# Designing a minibinder against Mucispirillum VirB7

An arginine in a loop just past the end of a strand is the landmark of this site, offering a partner its backbone, a long side chain and a positive charge. It belongs to the target, the putative type IV secretion system lipoprotein VirB7 from Mucispirillum.

Target sequence: MKKIILLILILFTVSACQSRMDVTDELKKTDGKIYHLTAPYKNTEITITFSGNRFSGFAGVNNYFGNIEINDNKIVITDIGRTRMGGPANIMKIEEDYIKSLQASNKLSVSNKELRIGDLKFIEK

Starting 80-residue minibinder: MSEFGKNMMKKVPEIEGNLNGHKVLLRPEPEGDKTYIFMIIDDEREFLVPEEDAERLLNAKSSQEFTEVTKKLLKKFLSQ

In silico complex, binder last:
């Protein structure tokens, strides 16, 4: 019984900092800024910009756009569209993987100039 | 407004998207001085976009306006 209580106390101390994040406030920090992807794909021209709950950018070959909804402090990407232009096969694959990862993301946060959307990391320029 | 539409206004490329659970493709068909737009829904049904709505799509100043018109058309065509 003492070991279980000690483990619970340790878990509470580890979690304390994460409980303050409000995704609506995080999204507001991004407004009008241009973010360039840095991970997981390096040396890309991939960008994202927000205006309110709308986003747009360059996905490597195509321009893209869509909407963010916020439910229970999580994001949902909706109404995504993009141009249908062709390009080099390796860049087309990165674009497709990026769009899929973006669409599947349910978290958004900003720290200094770093934007995180799920597993995607961006830097403000 | 964003850089989204500035250079695209010379010629509207094909645009694909997912709207209200449907796959939507907008295919421009330039013919002389006019550009007709077809909407293909779920790779099955093809509709000619009315001239007024096609002009709104070609001249849309934001992705919000573009998406709004596209959703209105999708709803209209699905009801036919």
């Amino acid at each position: 019984m003492k070991k279980i209580i000690l483990l619970i106390l340790i878990l509470f101390t580890v979690s304390a900092c994460q409980s303050r994040m409000d995704v609506t406030d995080e999204l507001k920090k991004t407004d009008g800024k241009i973010y360039h992807l840095t991970a997981p794909y390096k040396n890309t021209e991939i960008t994202i910009t927000f205006s309110g709950n709308r986003f747009s950018g360059f996905a490597g070959v195509n321009n893209y756009f869509g909407n963010i909804e916020i439910n229970d402090n999580k994001i949902v990407i909706t109404d995504i569209g993009r141009t249908r232009m062709g390009g080099p096969a390796n860049i087309m694959k990165i674009e497709e993987d990026y769009i899929k990862s973006l669409q599947a993301s349910n978290k958004l946060s900003v720290s200094n100039k770093e934007l995180r959307i799920g597993d995607l990391k961006f830097i403000e320029k | 407004m964003s850089e989204f539409g500035k250079n695209m206004m010379k010629k509207v490329p094909e645009i694909e998207g997912n709207l209200n659970g449907h796959k939507v493709l907008l295919r421009p068909e330039p013919e002389g001085d006019k550009t007709y737009i077809f909407m293909i829904i779920d790779d099955e049904r093809e509709f000619l976009v009315p001239e007024e709505d096609a002009e709104r799509l070609l001249n849309a100043k934001s992705s919000q306006e573009f998406t709004e018109v596209t959703k209105k058309l999708l709803k209209k065509f699905l009801s036919q």

All the structures and binding effects described here are predicted by computer, and none is measured at the bench.

That arginine is Arg84. In the starting design, the binder's first strand pairs with the target through backbone hydrogen bonds, from Glu14, Glu16 and Asn18 to target Arg84, Arg82 and Ile80 respectively. The binder's third helix lies against target Arg54, Phe65 and Asp79. Each variant is made from, and compared with, the best design so far, called the baseline.

## 1. Lysine 11 to asparagine, glutamate 14 to alanine

Together these changes are predicted to stabilize the complex. On the binder's strand, Ala14 gives up the salt bridge to target Arg84 but keeps the backbone bond and packing. In the preceding loop, Asn11 grazes target Met85, where lysine had no lasting contact.

Binder Met8 also settles onto target Phe65, and binder Val12 onto target Thr83 and Met85. This added packing may outweigh the lost charge pair, though neither change can be credited alone. Both enter the baseline.

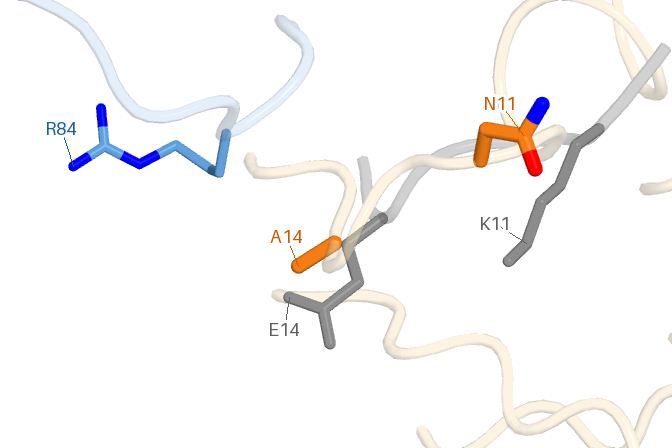
Glutamate 14 to alanine and lysine 11 to asparagine near target Arg84, with old side chains gray, new ones orange and the target's residues blue. Each close-up shows one of several predicted models, with close polar atoms joined by dashes; a bond that most other predictions lack is treated as absent in the text.

## 2. Valine 12 to threonine, leucine 48 to phenylalanine

The prediction is a more stable complex, and both changes carry forward. In the binder's loop, Val12 rested on target Thr83 and Met85. Threonine, similar in shape but bearing a hydroxyl, keeps the Thr83 contact and trades Met85 for a hydrogen bond to the backbone of target Arg84.

That bond is a plausible cause. Position 48, on the binder's fourth strand, has no persistent target contact with either side chain, but an indirect contribution remains possible.

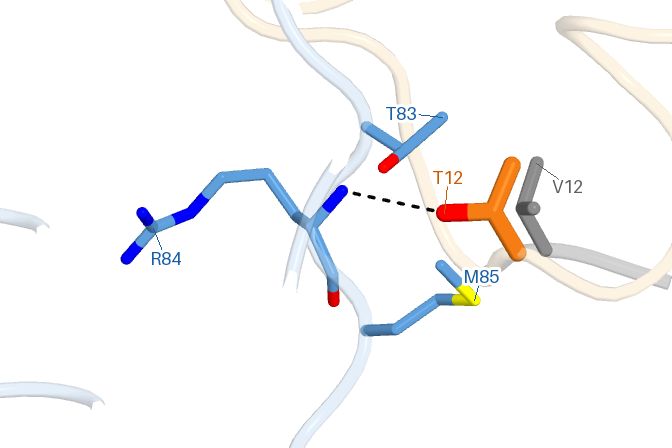
Valine 12 to threonine beside target Thr83, Arg84 and Met85.

## 3. Glutamate 16 to glutamine

This change in the first strand is predicted to destabilize the complex and is dropped. Glutamine retains the backbone bond to target Arg82 and still lies against target Arg84, but the salt bridge to Arg84 becomes an ordinary hydrogen bond. The two side chains are almost the same size, which suggests that the negative charge itself matters.

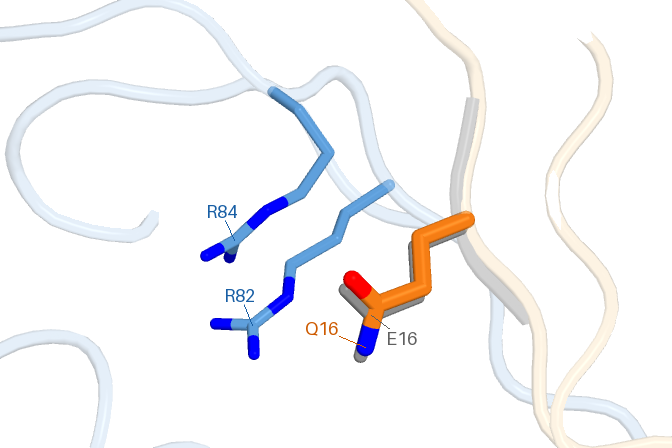
Glutamate 16 to glutamine with target Arg82 and Arg84.

## 4. Glutamine 64 to glutamate, lysine 71 to aspartate

Strong destabilization is predicted for this pair in the third helix, so the baseline stands. Binder Lys71 formed a salt bridge with target Asp79, whereas the short, like-charged aspartate finds no partner. Binder Glu64 leans more closely on target Arg54 than glutamine did.

Nearby, binder Thr67 moves from Asp79 to Arg54, and binder Ser63 loses its hydrogen bond to Arg54. The broken salt bridge is a likely cost, but the two changes cannot be separated.

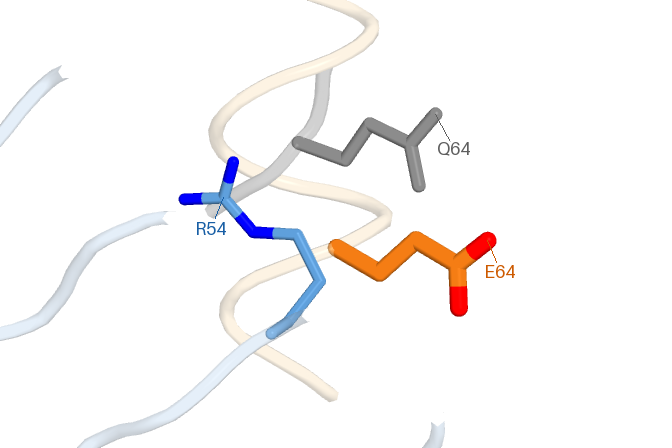
Glutamine 64 to glutamate next to target Arg54.

## 5. Methionine 8 to serine, threonine 12 to valine

These changes are expected to destabilize the complex greatly, and neither is kept. Met8, in the binder's first helix, reached target Phe65, and the much shorter serine does not. Val12 loses both the packing on target Thr83 and the hydrogen bond to the target's Arg84 backbone. Removing two neighboring anchors at once probably loosens this end of the interface.

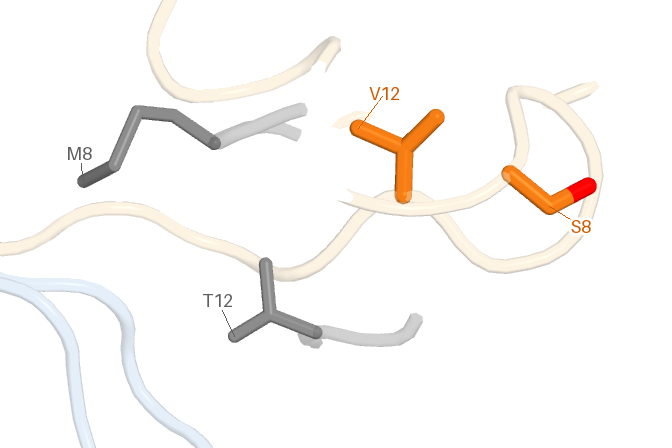
Threonine 12 to valine and methionine 8 to serine, with the old binder laid onto the new pose and no target residue close enough to draw.

## 6. Glutamate 16 to arginine, serine 63 to alanine

A large predicted destabilization leaves the baseline as it is. The variant cannot be placed reliably on the target, so its contacts are unknown. In the baseline, binder Glu16 pairs with target Arg84, while binder Ser63 hydrogen-bonds to target Arg54 and touches target Phe65. Arginine would bring two positive charges together and alanine has no hydroxyl to offer, so either could contribute.

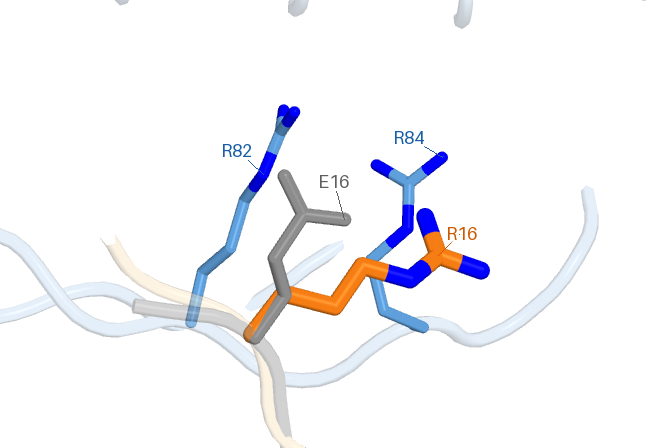
Glutamate 16 to arginine, with the variant laid onto the earlier design's pose beside target Arg82 and Arg84.

## 7. Glycine 17 to methionine

This single change is predicted to stabilize the complex greatly, and it joins the baseline. With no side chain, Gly17 in the binder's first strand only skimmed target Ile80 and Gly81. Methionine nestles against target Phe65 and Gly81.

Two facing glycines probably leave an empty space. A flexible, nonpolar side chain is well suited to filling it while covering part of the adjacent aromatic ring. Replacing glycine may also steady the strand.

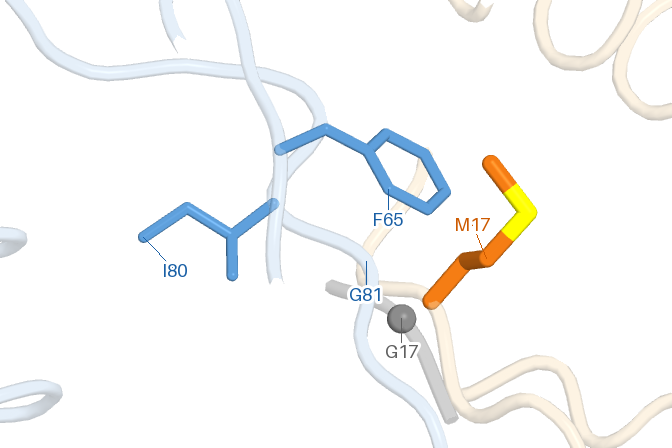
Glycine 17 to methionine among target Phe65, Ile80 and Gly81.

## 8. Leucine 19 to asparagine

The complex is predicted to be less stable, so leucine stays. Leu19, on the binder's first strand, rested against target Asp79. Asparagine hydrogen-bonds to that residue instead, and binder Asn18 adds a backbone bond to it. Extra hydrogen bonds need not help, because polar groups must give up water to form them, and here they may not repay the loss of leucine's packing.

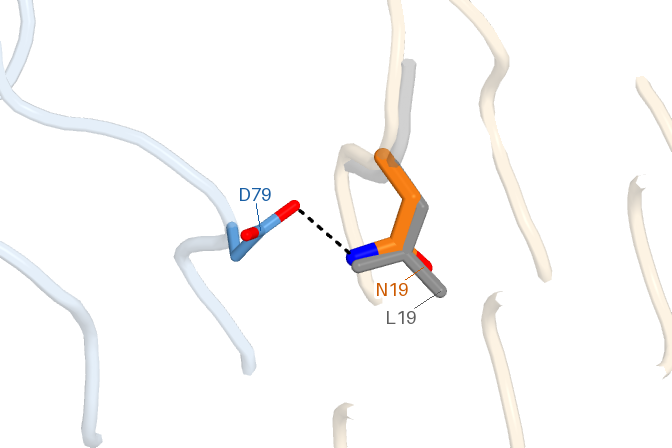
Leucine 19 to asparagine beside target Asp79.

## 9. Asparagine 11 to glutamate

Predicted stability is essentially unchanged, and the baseline keeps asparagine. Either side chain in this binder loop merely brushes target Met85, and a new contact between binder Pro13 and Met85 brings no clear benefit. The position seems peripheral enough to tolerate a charge.

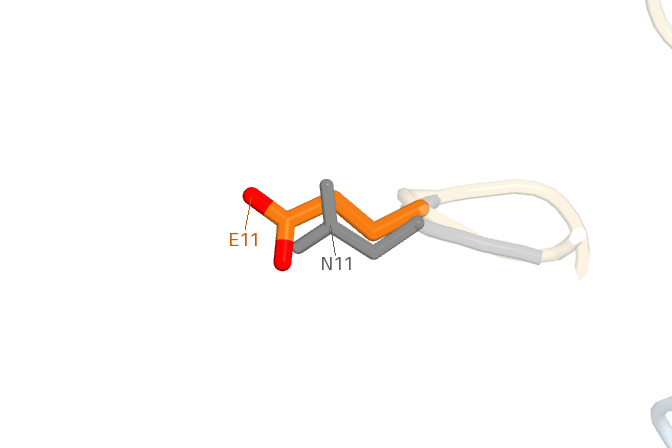
Asparagine 11 to glutamate, with no target residue near enough to be drawn.

## 10. Threonine 12 to leucine

Leucine in this loop is predicted to destabilize the complex and is not retained. It lies against target Thr83 and Met85 but cannot make threonine's hydrogen bond to the Arg84 backbone. Binder Met8 and Phe66 also come off target Phe65, and binder Pro13 off Arg84.

Although binder Glu16 gains a salt bridge to target Arg82, the bulkier residue appears to disturb a fit that the small, polar threonine supports.

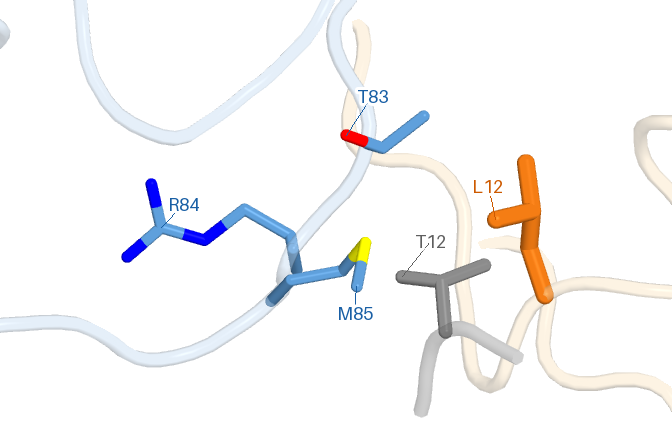
Threonine 12 to leucine with target Thr83, Arg84 and Met85.

## 11. Isoleucine 15 to tyrosine

The predicted effect is destabilizing, and the baseline holds. On the binder's first strand, Ile15 touched only target Thr83, while tyrosine also reaches target Phe65, Gly81 and Arg82. However, binder Met17 loses Phe65, binder Thr12 loses its hydrogen bond, and binder Glu68 ends up near the like-charged target Asp79. The large ring seems to win its contacts by crowding out more useful ones.

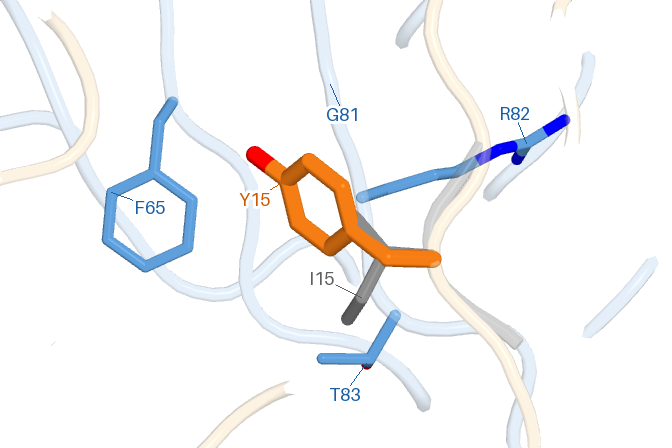
Isoleucine 15 to tyrosine among target Phe65, Gly81, Arg82 and Thr83.

## 12. Phenylalanine 4 to leucine, serine 63 to phenylalanine

This pair is predicted to destabilize the complex and is set aside. Phe4, in the binder's first helix, met target Phe65, a contact that leucine does not sustain. In the third helix, Phe63 lies on target Ser56 and Phe65 but forfeits serine's hydrogen bond to target Arg54. The new ring apparently fails to compensate, though how the cost divides is unknown.

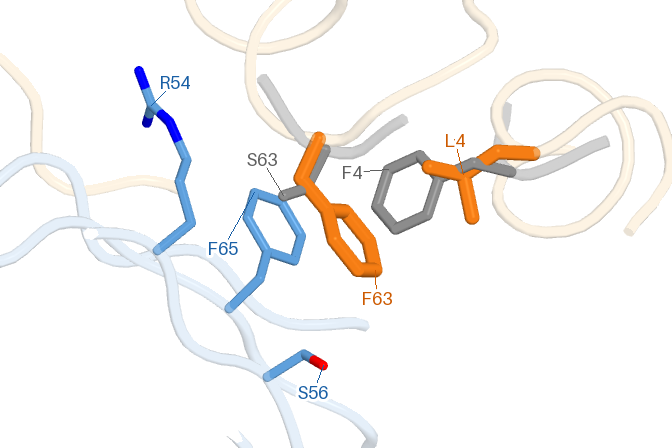
Serine 63 to phenylalanine and phenylalanine 4 to leucine, with target Arg54, Ser56 and Phe65.

## 13. Phenylalanine 4 to valine, glutamate 16 to asparagine

A much less stable complex is predicted, and both changes are discarded. Binder Val4 hardly reaches target Phe65, and binder Phe66 loses that ring too. Binder Asn16 preserves the backbone bond to target Arg82 but has no charge to pair with target Arg84. Weakening the aromatic cluster and the salt bridge together could explain the size of the drop.

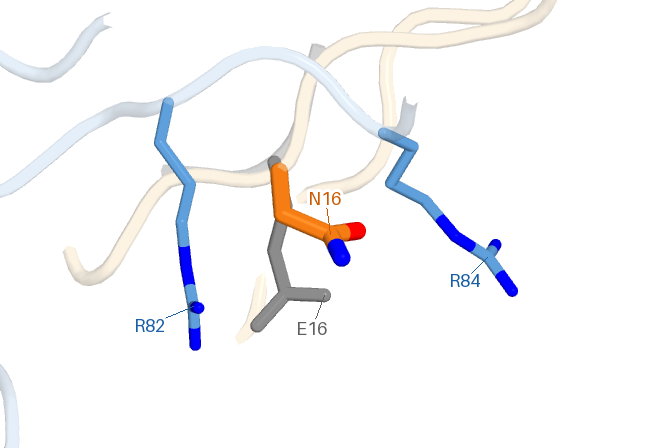
Glutamate 16 to asparagine near target Arg82 and Arg84.

## 14. Isoleucine 15 to leucine, lysine 71 to glutamate

These two changes are predicted to destabilize the complex severely, so neither carries forward. Binder Leu15 adds target Phe65 and Arg82 to the existing Thr83 contact, while binder Phe66 slips off Phe65. Binder Glu71 loses lysine's salt bridge to target Asp79.

As in variant 4, an acid at position 71 accompanies a large loss. That points to a preference for positive charge there, although neither variant isolates it.

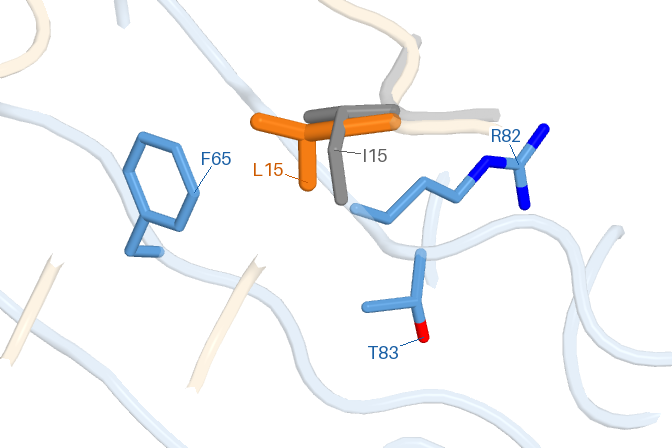
Isoleucine 15 to leucine with target Phe65, Arg82 and Thr83.

## 15. Alanine 14 to leucine, phenylalanine 66 to valine

Destabilization is predicted, and the baseline is unchanged. Binder Leu14 keeps the backbone bond to target Arg84 and adds packing against it, but Val66 in the third helix falls short of target Phe65. Binder Thr12 and Pro13 also lose their hold on Arg84, and binder Ile15 leaves target Thr83. Extra bulk at position 14, the missing ring at 66, or both could be responsible.

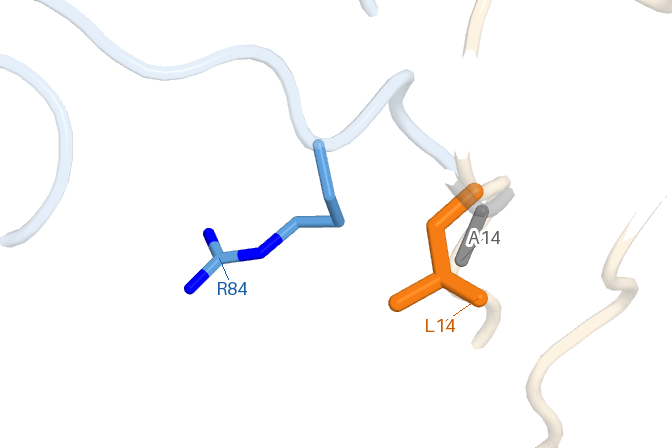
Alanine 14 to leucine beside target Arg84.

## 16. Asparagine 18 to serine, leucine 19 to glycine

This pair in the first strand is expected to destabilize the complex sharply and is not adopted. Binder Ser18 maintains the backbone bond to target Ile80. Gly19 makes only glancing contact with target Thr78 and Asp79, where leucine sat against Asp79. Lost packing would agree with variant 8, and glycine may also let the strand fray, though serine could share the cost.

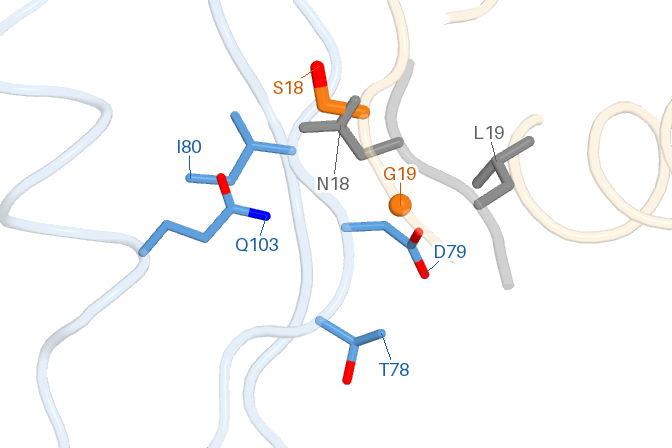
Asparagine 18 to serine and leucine 19 to glycine, with target Thr78, Asp79, Ile80 and Gln103.

## 17. Glutamate 16 to glutamine, asparagine 20 to glutamate

The combination is predicted to destabilize the complex, and the baseline stays. Binder Gln16 keeps the backbone bond to target Arg82 but lacks the salt bridge to target Arg84, consistent with variant 3. In the loop after the strand, Asn20 had no regular target contact, while Glu20 just reaches target Asp79, an unpromising partner for another acid.

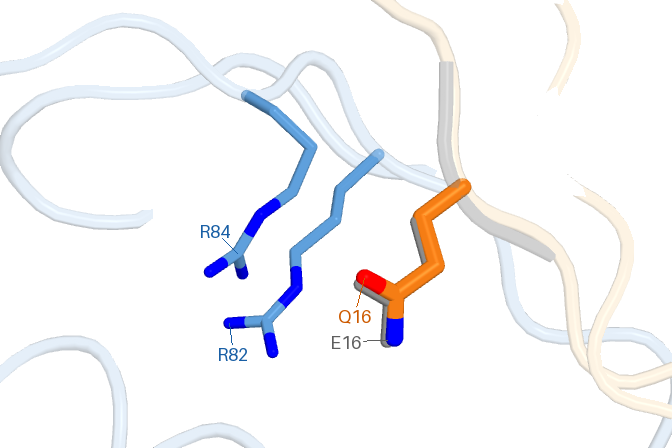
Glutamate 16 to glutamine alongside target Arg82 and Arg84.

## The resulting design and what the target wants

The best design overall is variant 7, predicted to form a far more stable complex than the starting design, with a confidently modelled interface. It differs from the start by Asn11, Thr12, Ala14, Met17 and Phe48.

Final sequence: MSEFGKNMMKNTPAIEMNLNGHKVLLRPEPEGDKTYIFMIIDDEREFFVPEEDAERLLNAKSSQEFTEVTKKLLKKFLSQ

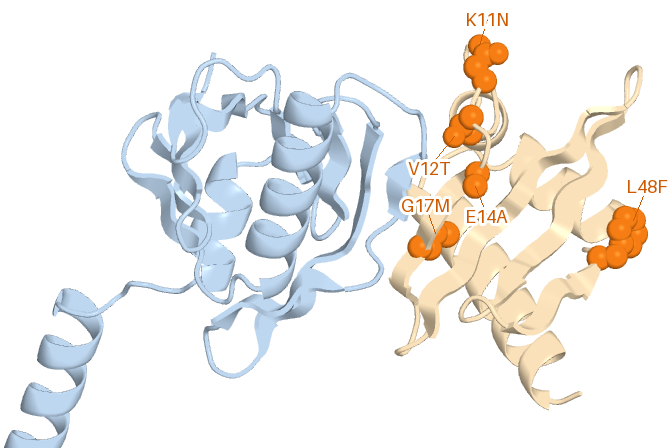
The whole final complex, with the target pale blue, the binder pale orange and side chains that differ from the start as orange spheres.

The predictions favor a binder strand whose positions 14, 16 and 18 pair with the backbone of target Arg84, Arg82 and Ile80, next to a nonpolar cluster around target Phe65. Methionine at binder position 17 is the clearest single gain. Binder Phe4, Met8 and Phe66 complete the cluster, and every variant that shrinks one of them fares worse, though always alongside another change.

Single changes support a negative glutamate at binder position 16 for target Arg84, a small hydrogen-bonding threonine at 12, isoleucine over a large ring at 15, and a nonpolar leucine at 19. Paired changes suggest, less firmly, a small residue at 14, serine at 63 for target Arg54, and a positive lysine at 71 for target Asp79. Position 11 appears tolerant.

The predictions argue against removing the charge at 16, placing an acid at 71, thinning the cover over target Phe65, or adding bulk at 12 and 15. They favor a larger side chain where it fills empty space and leaves the neighboring contacts intact.